A minibinder against a bacterial mandelate racemase family protein

The surface covered by the binder combined exposed strands with a neighboring stretch of helices and loops, where hydrophobic side chains lay among charged ones. It belonged to a bacterial mandelate racemase/muconate lactonizing enzyme C-terminal domain-containing protein. The 92-residue binder laid a short strand along the target's strands and two helices over the adjoining surface. All structures and effects here came from a predictive model, and real binding may differ.

Target sequence: MRDQLDGWATAGFTAVKIKVGEDHGARLARDTSRVRQARAALGPHIDLFVDANGAYGAQQAINWWRNLHDSGAQVTWFEEPVSSDDLAGLARVRDAVGADVTAGEYGYDLTYFGRMLAAEAVDCLQVDVTRCGGITEWLRIAAVAASRHLDVSGHCAPHAHAAVAAATPNLRHLEWFHDHTRIESLLFDGATEAVNGTLTLTDAPGNGLTLRRHRAEQFRVS

Starting binder: MKKLKLFAYPGLYGGDLSEEEIELILRVLNKFIEEERKRVRRESDEDLTDEEVDSLILFKALSFMSDLIQAAVNGSEDIEESFDDLFKRHSR

Computed backbone of the complex, before any changes:
């Protein structure tokens, strides 16, 4: 973890997310230790995000975050502290913690995000263009979020998001999921590198990705 | 030229997916892609080019890839069973 985080800091990323919620939230001391190690490796100026993937209960998440806050960890983004199906729990965590609370990577249509917004459940929507109903549905979701003065963030697959994200006035950022980009480079033409913590939109038509029929075949069972 | 802000995420509690995990993901993903290519050609009234077929399946392939990677990162107790369940879900 430490060398990887140092690499991203040197590469100009201004925000880094780490995973918490180990063993369905049963390992809080290990979660806390990981956050402290990440802060030490990143230094005081890079934004530190955490993602529990729905592993906590609402009160558990609140108590855990407050203990981190009192220790000076400076976590500014708390993704999916409880299940994204628990909109009331998300809202409860949002009211109690000083970090931005976010969810939505599993959202499959505008109706789900409408319920999320009506519940006042999040400070920023996380949306995945490959799941939410595609580019058209993304734009509808982003517009409804903008009507509530909220930003959207793109979950994973940053190249698939790049064009629609550039057309989204309330875009905050895209997720650079390290292992996802490693596998993208093996299966697709058109995947570019992050430069100084950013992705530059290319002139390529569509989303710029094309499946590599030759490379994909080399990984076939035979 | 538009520059989009990124945030970085390793996914694991430290380090990268192993070579064995990546190889398994690629095998399962390639099998899924081949089945989707066949399905799209069977269901189409037209003779599609390879480029047209791959364009039609792209988001489905990316969504499945993200789920495979997330399952591997989350430390599934039985990674092969998790991958089989995801395969069936995405094939519907």
């Amino acid at each position: 973890m430490r060398d990887q985080l140092d690499g991203w800091a040197t590469a100009g990323f201004t925000a880094v997310k780490i995973k918490v919620g180990e063993d369905h939230g049963a390992r809080l001391a290990r979660d806390t230790s990981r956050v402290r190690q990440a802060r030490a490796a990143l230094g005081p100026h890079i934004d530190l995000f955490v993602d529990a993937n729905g592993a906590y209960g609402a009160q558990q998440a609140i108590n855990w975050w407050r203990n981190l806050h009192d220790s000076g960890a400076q976590v500014t983004w708390f993704e999916e502290p409880v299940s994204s199906d628990d909109l009331a729990g998300l809202a409860r965590v949002r009211d109690a913690v000083g970090a931005d609370v976010t969810a939505g990577e599993y959202g499959y249509d505008l109706t789900y995000f409408g319920r999320m917004l009506a519940a006042e459940a999040v400070d920023c929507l996380q949306v995945d263009v490959t799941r939410c109903g595609g580019i058209t549905e993304w734009l509808r979701i982003a517009a409804v979020a903008a009507s509530r003065h909220l930003d959207v963030s793109g979950h994973c697959a940053p190249h698939a998001h790049a064009a629609v994200a550039a057309a989204t006035p309330n875009l905050r950022h895209l997720e650079w999921f390290h292992d996802h980009t490693r596998i993208e480079s093996l299966l697709f033409d058109g995947a570019t590198e992050a430069v100084n913590g950013t992705l530059t939109l290319t002139d390529a038509p569509g989303n710029g990705l094309t499946l590599r029929r030759h490379r994909a075949e080399q990984f076939r069972v035979s | 030229m538009k520059k989009l802000k990124l945030f970085a995420y390793p996914g694991l509690y430290g380090g990268d997916l192993s070579e064995e995990e990546i190889e398994l993901i690629l095998r399962v993903l390639n099998k899924f892609i081949e089945e989707e290519r066949k399905r799209v050609r069977r269901e189409s009234d037209e003779d599609l080019t390879d480029e047209e077929v791959d364009s039609l399946i792209l988001f489905k392939a990316l969504s499945f890839m993200s789920d495979l990677i997330q399952a591997a990162v989350n430390g599934s107790e039985d990674i092969e069973e998790s991958f089989d369940d995801l395969f069936k879900r995405h094939s519907r």

Each round tested swaps in the binder against the reference, the best design up to that point.

Round 1 tried Leu6Pro + Gly15Gln, and predicted binding was much weaker. Leu6, on the binder's strand, had nestled among the target's Phe13, Leu174, Trp176 and Leu199 and made a backbone hydrogen bond with Gly197. Proline, which has no backbone NH, lost that bond and the Phe13 contact. Position 15 only grazed the target with either residue, so the strand swap was the likelier cause.

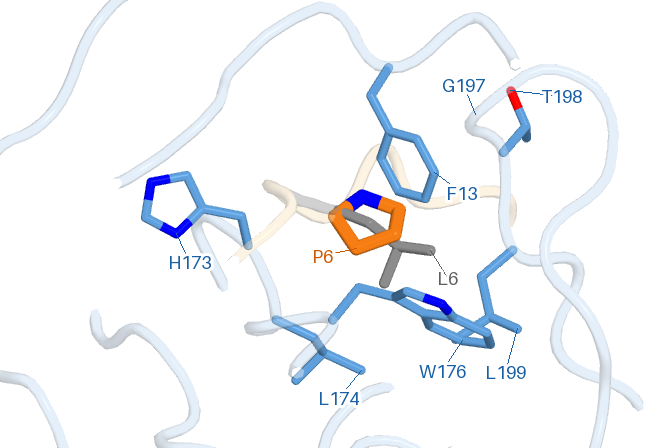
Leu6Pro near the target's Phe13, Leu174, Trp176 and Gly197, with the old side chain gray, the new one orange and target residues blue. Throughout, dashed lines are the polar contacts of just the one model drawn; only those that persist from model to model count as bonds in the text.

In round 2, Gln70Arg left predicted binding about the same. On the second helix, a hydrogen bond to the target's Glu105 became a salt bridge, and hydrogen bonds to Tyr106 and His155 appeared. The arginine also sat near the target's Arg131, whose like charge may have offset these gains.

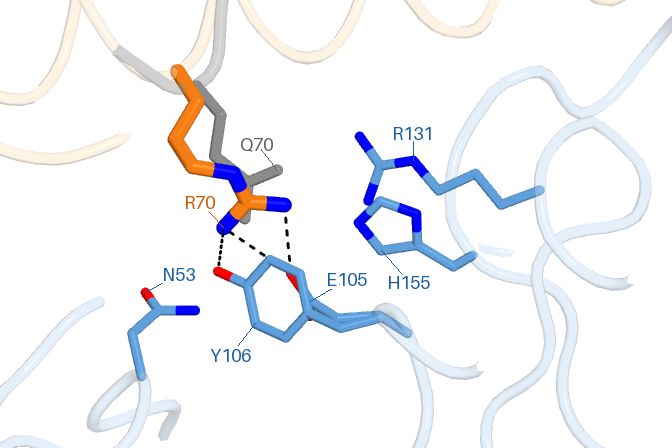
Gln70Arg with the target's Glu105, Tyr106, Arg131 and His155.

Round 3, Leu6Gly + Asp54Ser, was expected to hurt binding. Glycine kept the backbone bond to the target's Gly197 but had no side chain to fill the hydrophobic pocket. Serine, on the second helix, gave up a salt bridge to the target's Arg213. Either loss could have mattered.

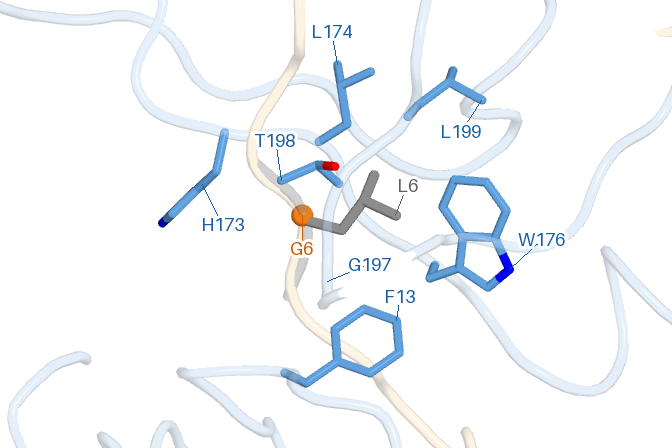
Leu6Gly with the target's Phe13, Leu174, Trp176 and Leu199.

Ser63Gln, in round 4, made little predicted difference. The longer side chain reached from the second helix to the target's Thr130 and hydrogen-bonded to its backbone. Meanwhile the binder's Ser66 lost its bond to the target's Ser-facing neighbor on that surface, His180, perhaps evening the balance.

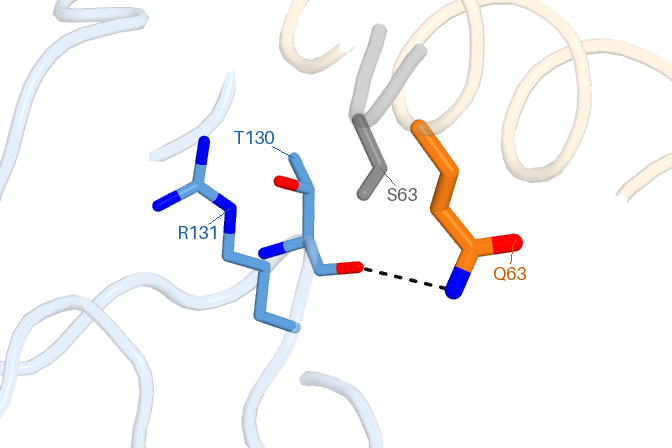
Ser63Gln beside the target's Thr130 and Arg131.

With Leu26Trp in round 5, the binder was predicted to bind about as tightly as before. Leucine on the first helix had touched the target's Leu187 and Phe219, and tryptophan also covered Leu186, Arg215 and Ala216. Polar contacts shifted elsewhere, and the extra coverage brought no clear benefit.

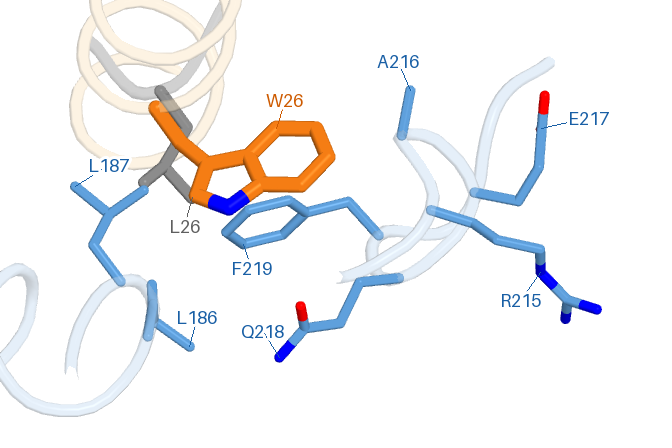
Leu26Trp with the target's Leu186, Leu187, Arg215 and Phe219.

Round 6 introduced Lys2Leu, with no real change in predicted binding. Just ahead of the binder's strand, both residues touched the target's Ala166 and made a backbone bond with Leu201. Leucine added a hydrophobic contact with Leu201, apparently of little value.

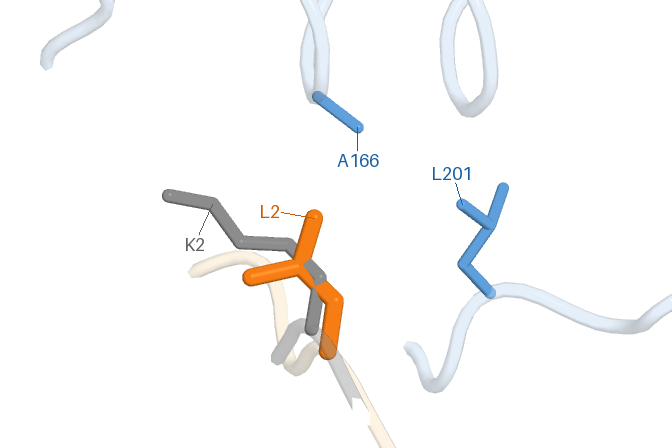
Lys2Leu beside the target's Ala166 and Leu201.

Round 7 paired Arg37Ala + Asp50Lys, and predicted binding held level. Alanine removed a positive charge on the first helix near the target's Arg213, while lysine on the second helix replaced a salt bridge to that arginine with a like charge. The effects may have cancelled.

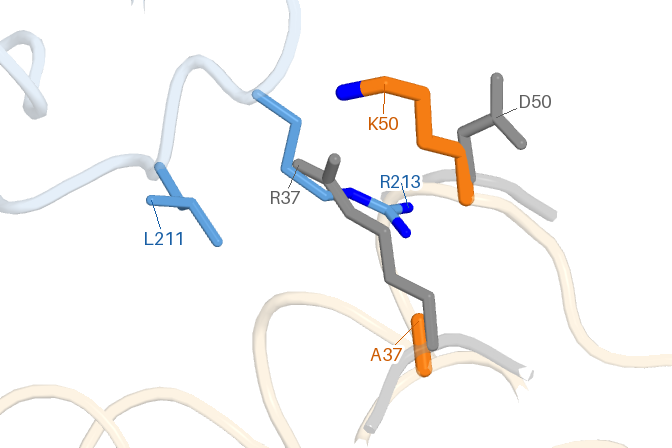
Arg37Ala + Asp50Lys near the target's Leu211 and Arg213.

Lys2Ala + Ala8Glu, in round 8, was expected neither to help nor to hurt. Position 2 lost its contact with the target's Ala166 but kept its backbone bond. On the strand, glutamate preserved alanine's contacts with the target's Trp8 and Phe13 and its backbone bonds to Ala15 and Lys17. Intact strand pairing probably explained the tolerance.

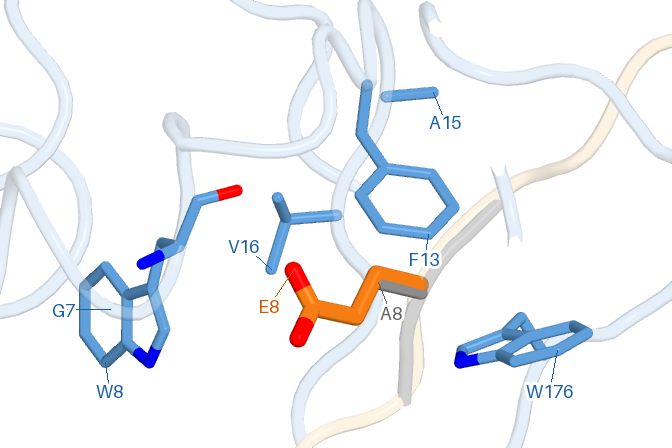
Ala8Glu with the target's Trp8, Phe13 and Ala15.

In round 9, Lys3Leu + Ile22Leu also left predicted binding essentially unchanged. Both original residues had only skimmed the target. The new leucines reached its Thr200 from the strand and its Ile183 from the first helix, while some contacts elsewhere fell away. The starting design was still the reference.

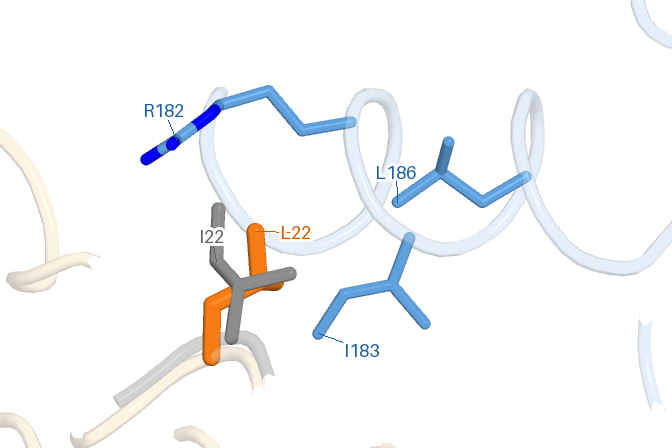
Ile22Leu near the target's Arg182, Ile183 and Leu186.

Round 10 tried Asn30Glu + Ile69Thr, and predicted binding was stronger. On the first helix, asparagine's hydrogen bond to the backbone of the target's Ala216 gave way to a salt bridge between glutamate and Arg215. On the second, threonine kept isoleucine's contacts with the target's Phe177, Asp179, His180 and Ile183. The charge pair may have helped, as may a smaller, more polar residue beside Asp179 and His180, but neither swap was tested alone. This design became the reference.

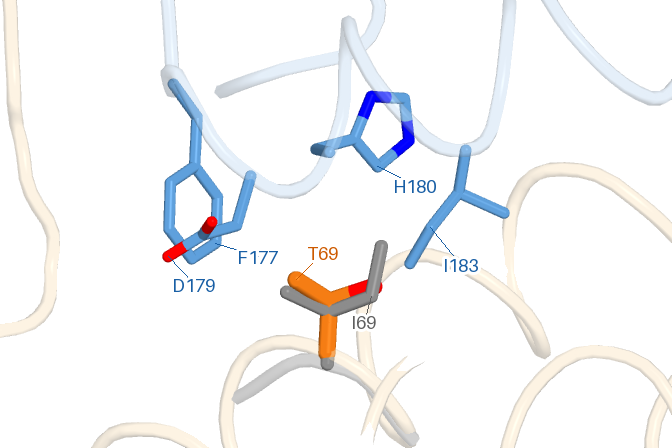
Ile69Thr with the target's Phe177, Asp179, His180 and Ile183.

Lys5Pro, in round 11, had no appreciable effect on predicted binding. Like lysine, proline touched the target's His173 and kept a backbone bond with Leu174. Proline can still accept a hydrogen bond through its carbonyl, which may be all this strand position needed.

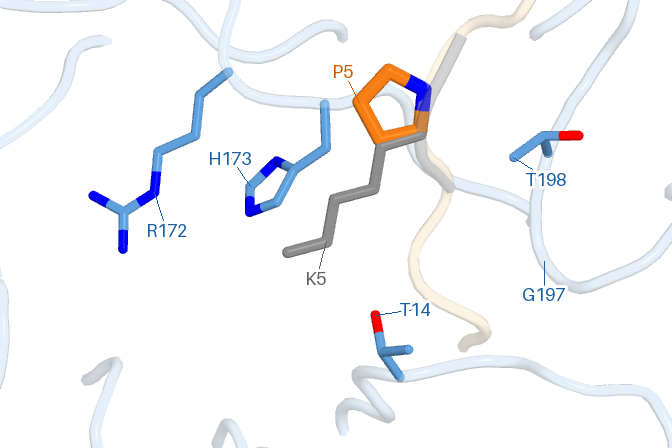
Lys5Pro near the target's Arg172 and His173.

Round 12 tested Tyr13Pro, which was predicted to bind more tightly. In the loop after the binder's strand, both residues touched the target's Arg34, so that contact did not explain the gain. Proline may have stiffened the loop in a favorable shape, and the binder's nearby Pro10 did gain a contact with the target's Val16. The swap was carried into the new reference.

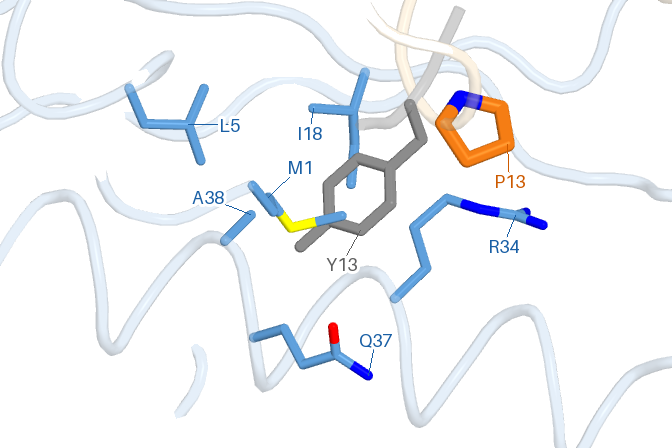
Tyr13Pro with the target's Leu5, Ile18 and Arg34.

Round 13 repeated Lys5Pro on this reference, and predicted binding again stayed put. The contact with the target's His173 and the backbone bond with Leu174 survived as before.

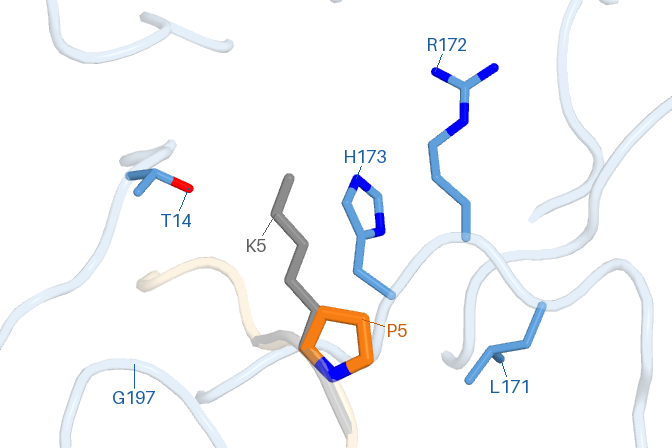
Lys5Pro near the target's Leu171, Arg172 and His173.

In round 14, Leu58Gln + Met65Ile gave comparable predicted binding. Both sat on the second helix. Glutamine stayed against the target's Phe188 and added hydrogen bonds to Asn207 and the Leu209 backbone. The shorter isoleucine retained the target's His180 and Ile183 but no longer reached Glu184 or Phe188, a possible trade of packing for polar bonds.

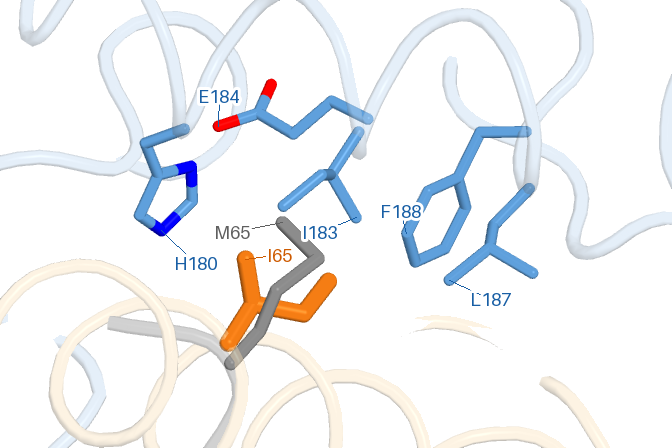
Met65Ile with the target's His180, Ile183, Glu184 and Phe188.

Ile22Gln + Ser63His, in round 15, was predicted to bind more weakly. Isoleucine had by now settled against the target's Arg182, Ile183 and Gln218, whereas glutamine offered only a hydrogen bond to Arg182. Histidine still bonded to the target's Arg131, though the bond from the backbone at position 63 disappeared. Lost hydrophobic packing at position 22 was a plausible cause, but was not isolated.

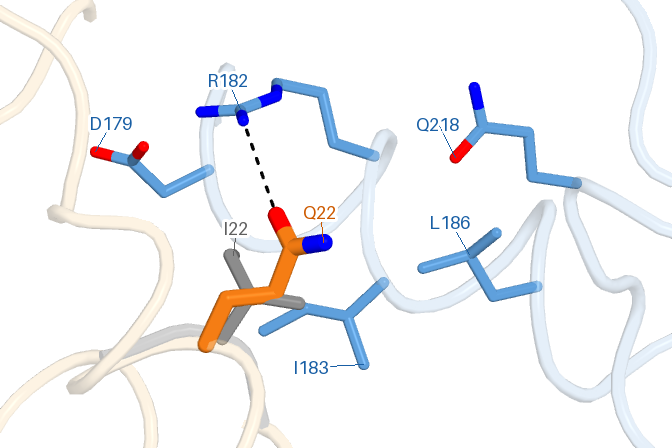
Ile22Gln with the target's Arg182, Ile183 and Gln218.

Round 16 combined Leu6Trp + Pro13Trp, and predicted binding was far weaker. Trp6 kept its backbone bond and reached further, to the target's Pro158 and Glu175, while Trp13 added contacts with the target's Lys19 and Glu22. These additions did not explain the drop. The large ring may have crowded the pocket that leucine fitted, and the loop had also lost its helpful proline.

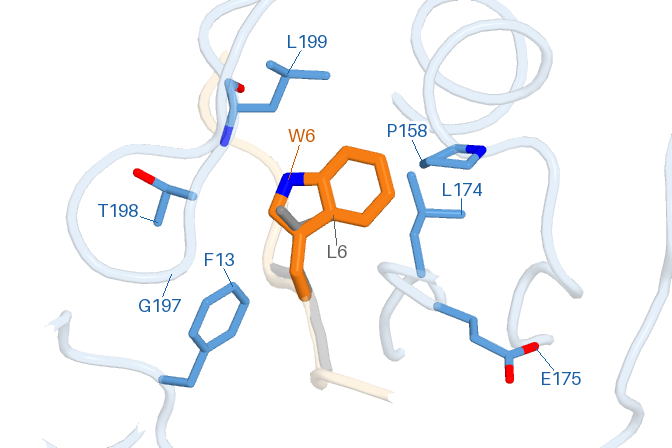
Leu6Trp with the target's Phe13, Pro158, Leu174 and Leu199.

Leu26His + Gln70Val, in round 17, was expected to hurt. Histidine put a polar ring against the target's Leu186 and Leu187 and lost leucine's contact with Arg215. Valine no longer reached the target's Phe177, which glutamine touched in this reference. The two effects could not be separated.

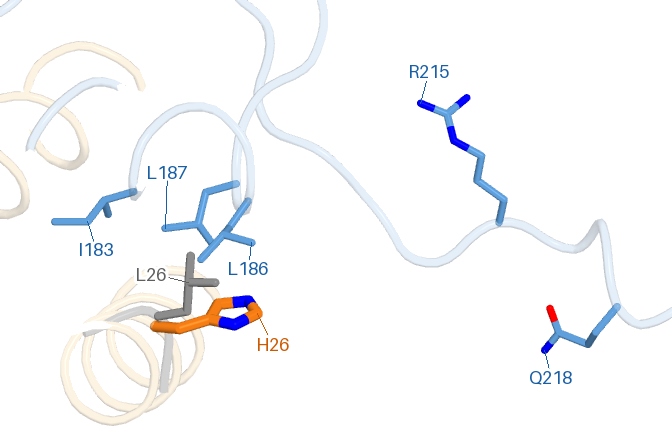
Leu26His with the target's Leu186, Leu187 and Arg215.

Round 18 tried Gln70Glu, and predicted binding hardly moved. Glutamate made only glancing contact with the target's Lys19, Asn53 and Phe177. Since arginine had been tolerated too, charge at this position seemed to matter little.

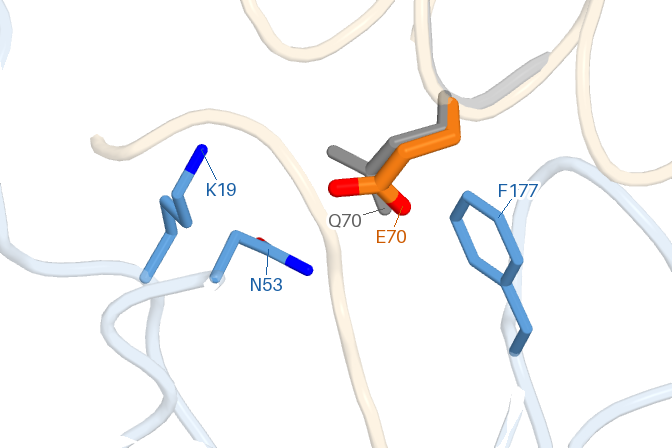
Gln70Glu near the target's Lys19, Asn53 and Phe177.

The best design overall came from round 12. It carried Tyr13Pro + Asn30Glu + Ile69Thr, had a confidently modelled interface, and was predicted to bind more tightly than the start.

Final binder: MKKLKLFAYPGLPGGDLSEEEIELILRVLEKFIEEERKRVRRESDEDLTDEEVDSLILFKALSFMSDLTQAAVNGSEDIEESFDDLFKRHSR

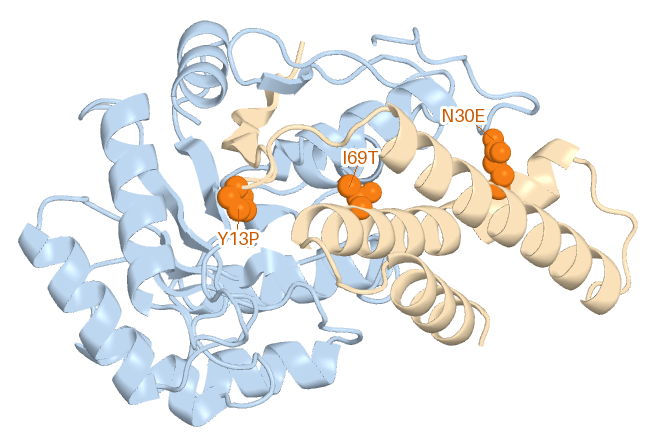
The final complex, with the target pale blue, the binder pale orange and the side chains that differ from the start as orange spheres.

The predictions favored a binder whose strand, through Leu4, Leu6, Phe7 and Tyr9, combined backbone pairing with hydrophobic packing. Position 6 appeared to need a medium-sized hydrophobic side chain, since every design with proline, glycine or tryptophan there fared worse, although each carried another swap. Positions 2 and 5 were more forgiving while their backbone bonds held, and loop position 13 favored proline.

On the helices, the predictions favored hydrophobic residues at binder positions 22 and 26, facing the target's Ile183 and Leu187, and the combination of Glu30, facing its Arg215, with the small Thr69 beside its His180. The best design also kept Leu58, Leu62 and Met65 against the target's Phe188, and Asp54 paired with its Arg213. The changes to avoid, judging from paired swaps, were emptying or overfilling the pocket around position 6, breaking the backbone bond there, and putting polar side chains at 22 or 26. Extra contacts alone, as at positions 26, 63 and 70, brought no predicted gain.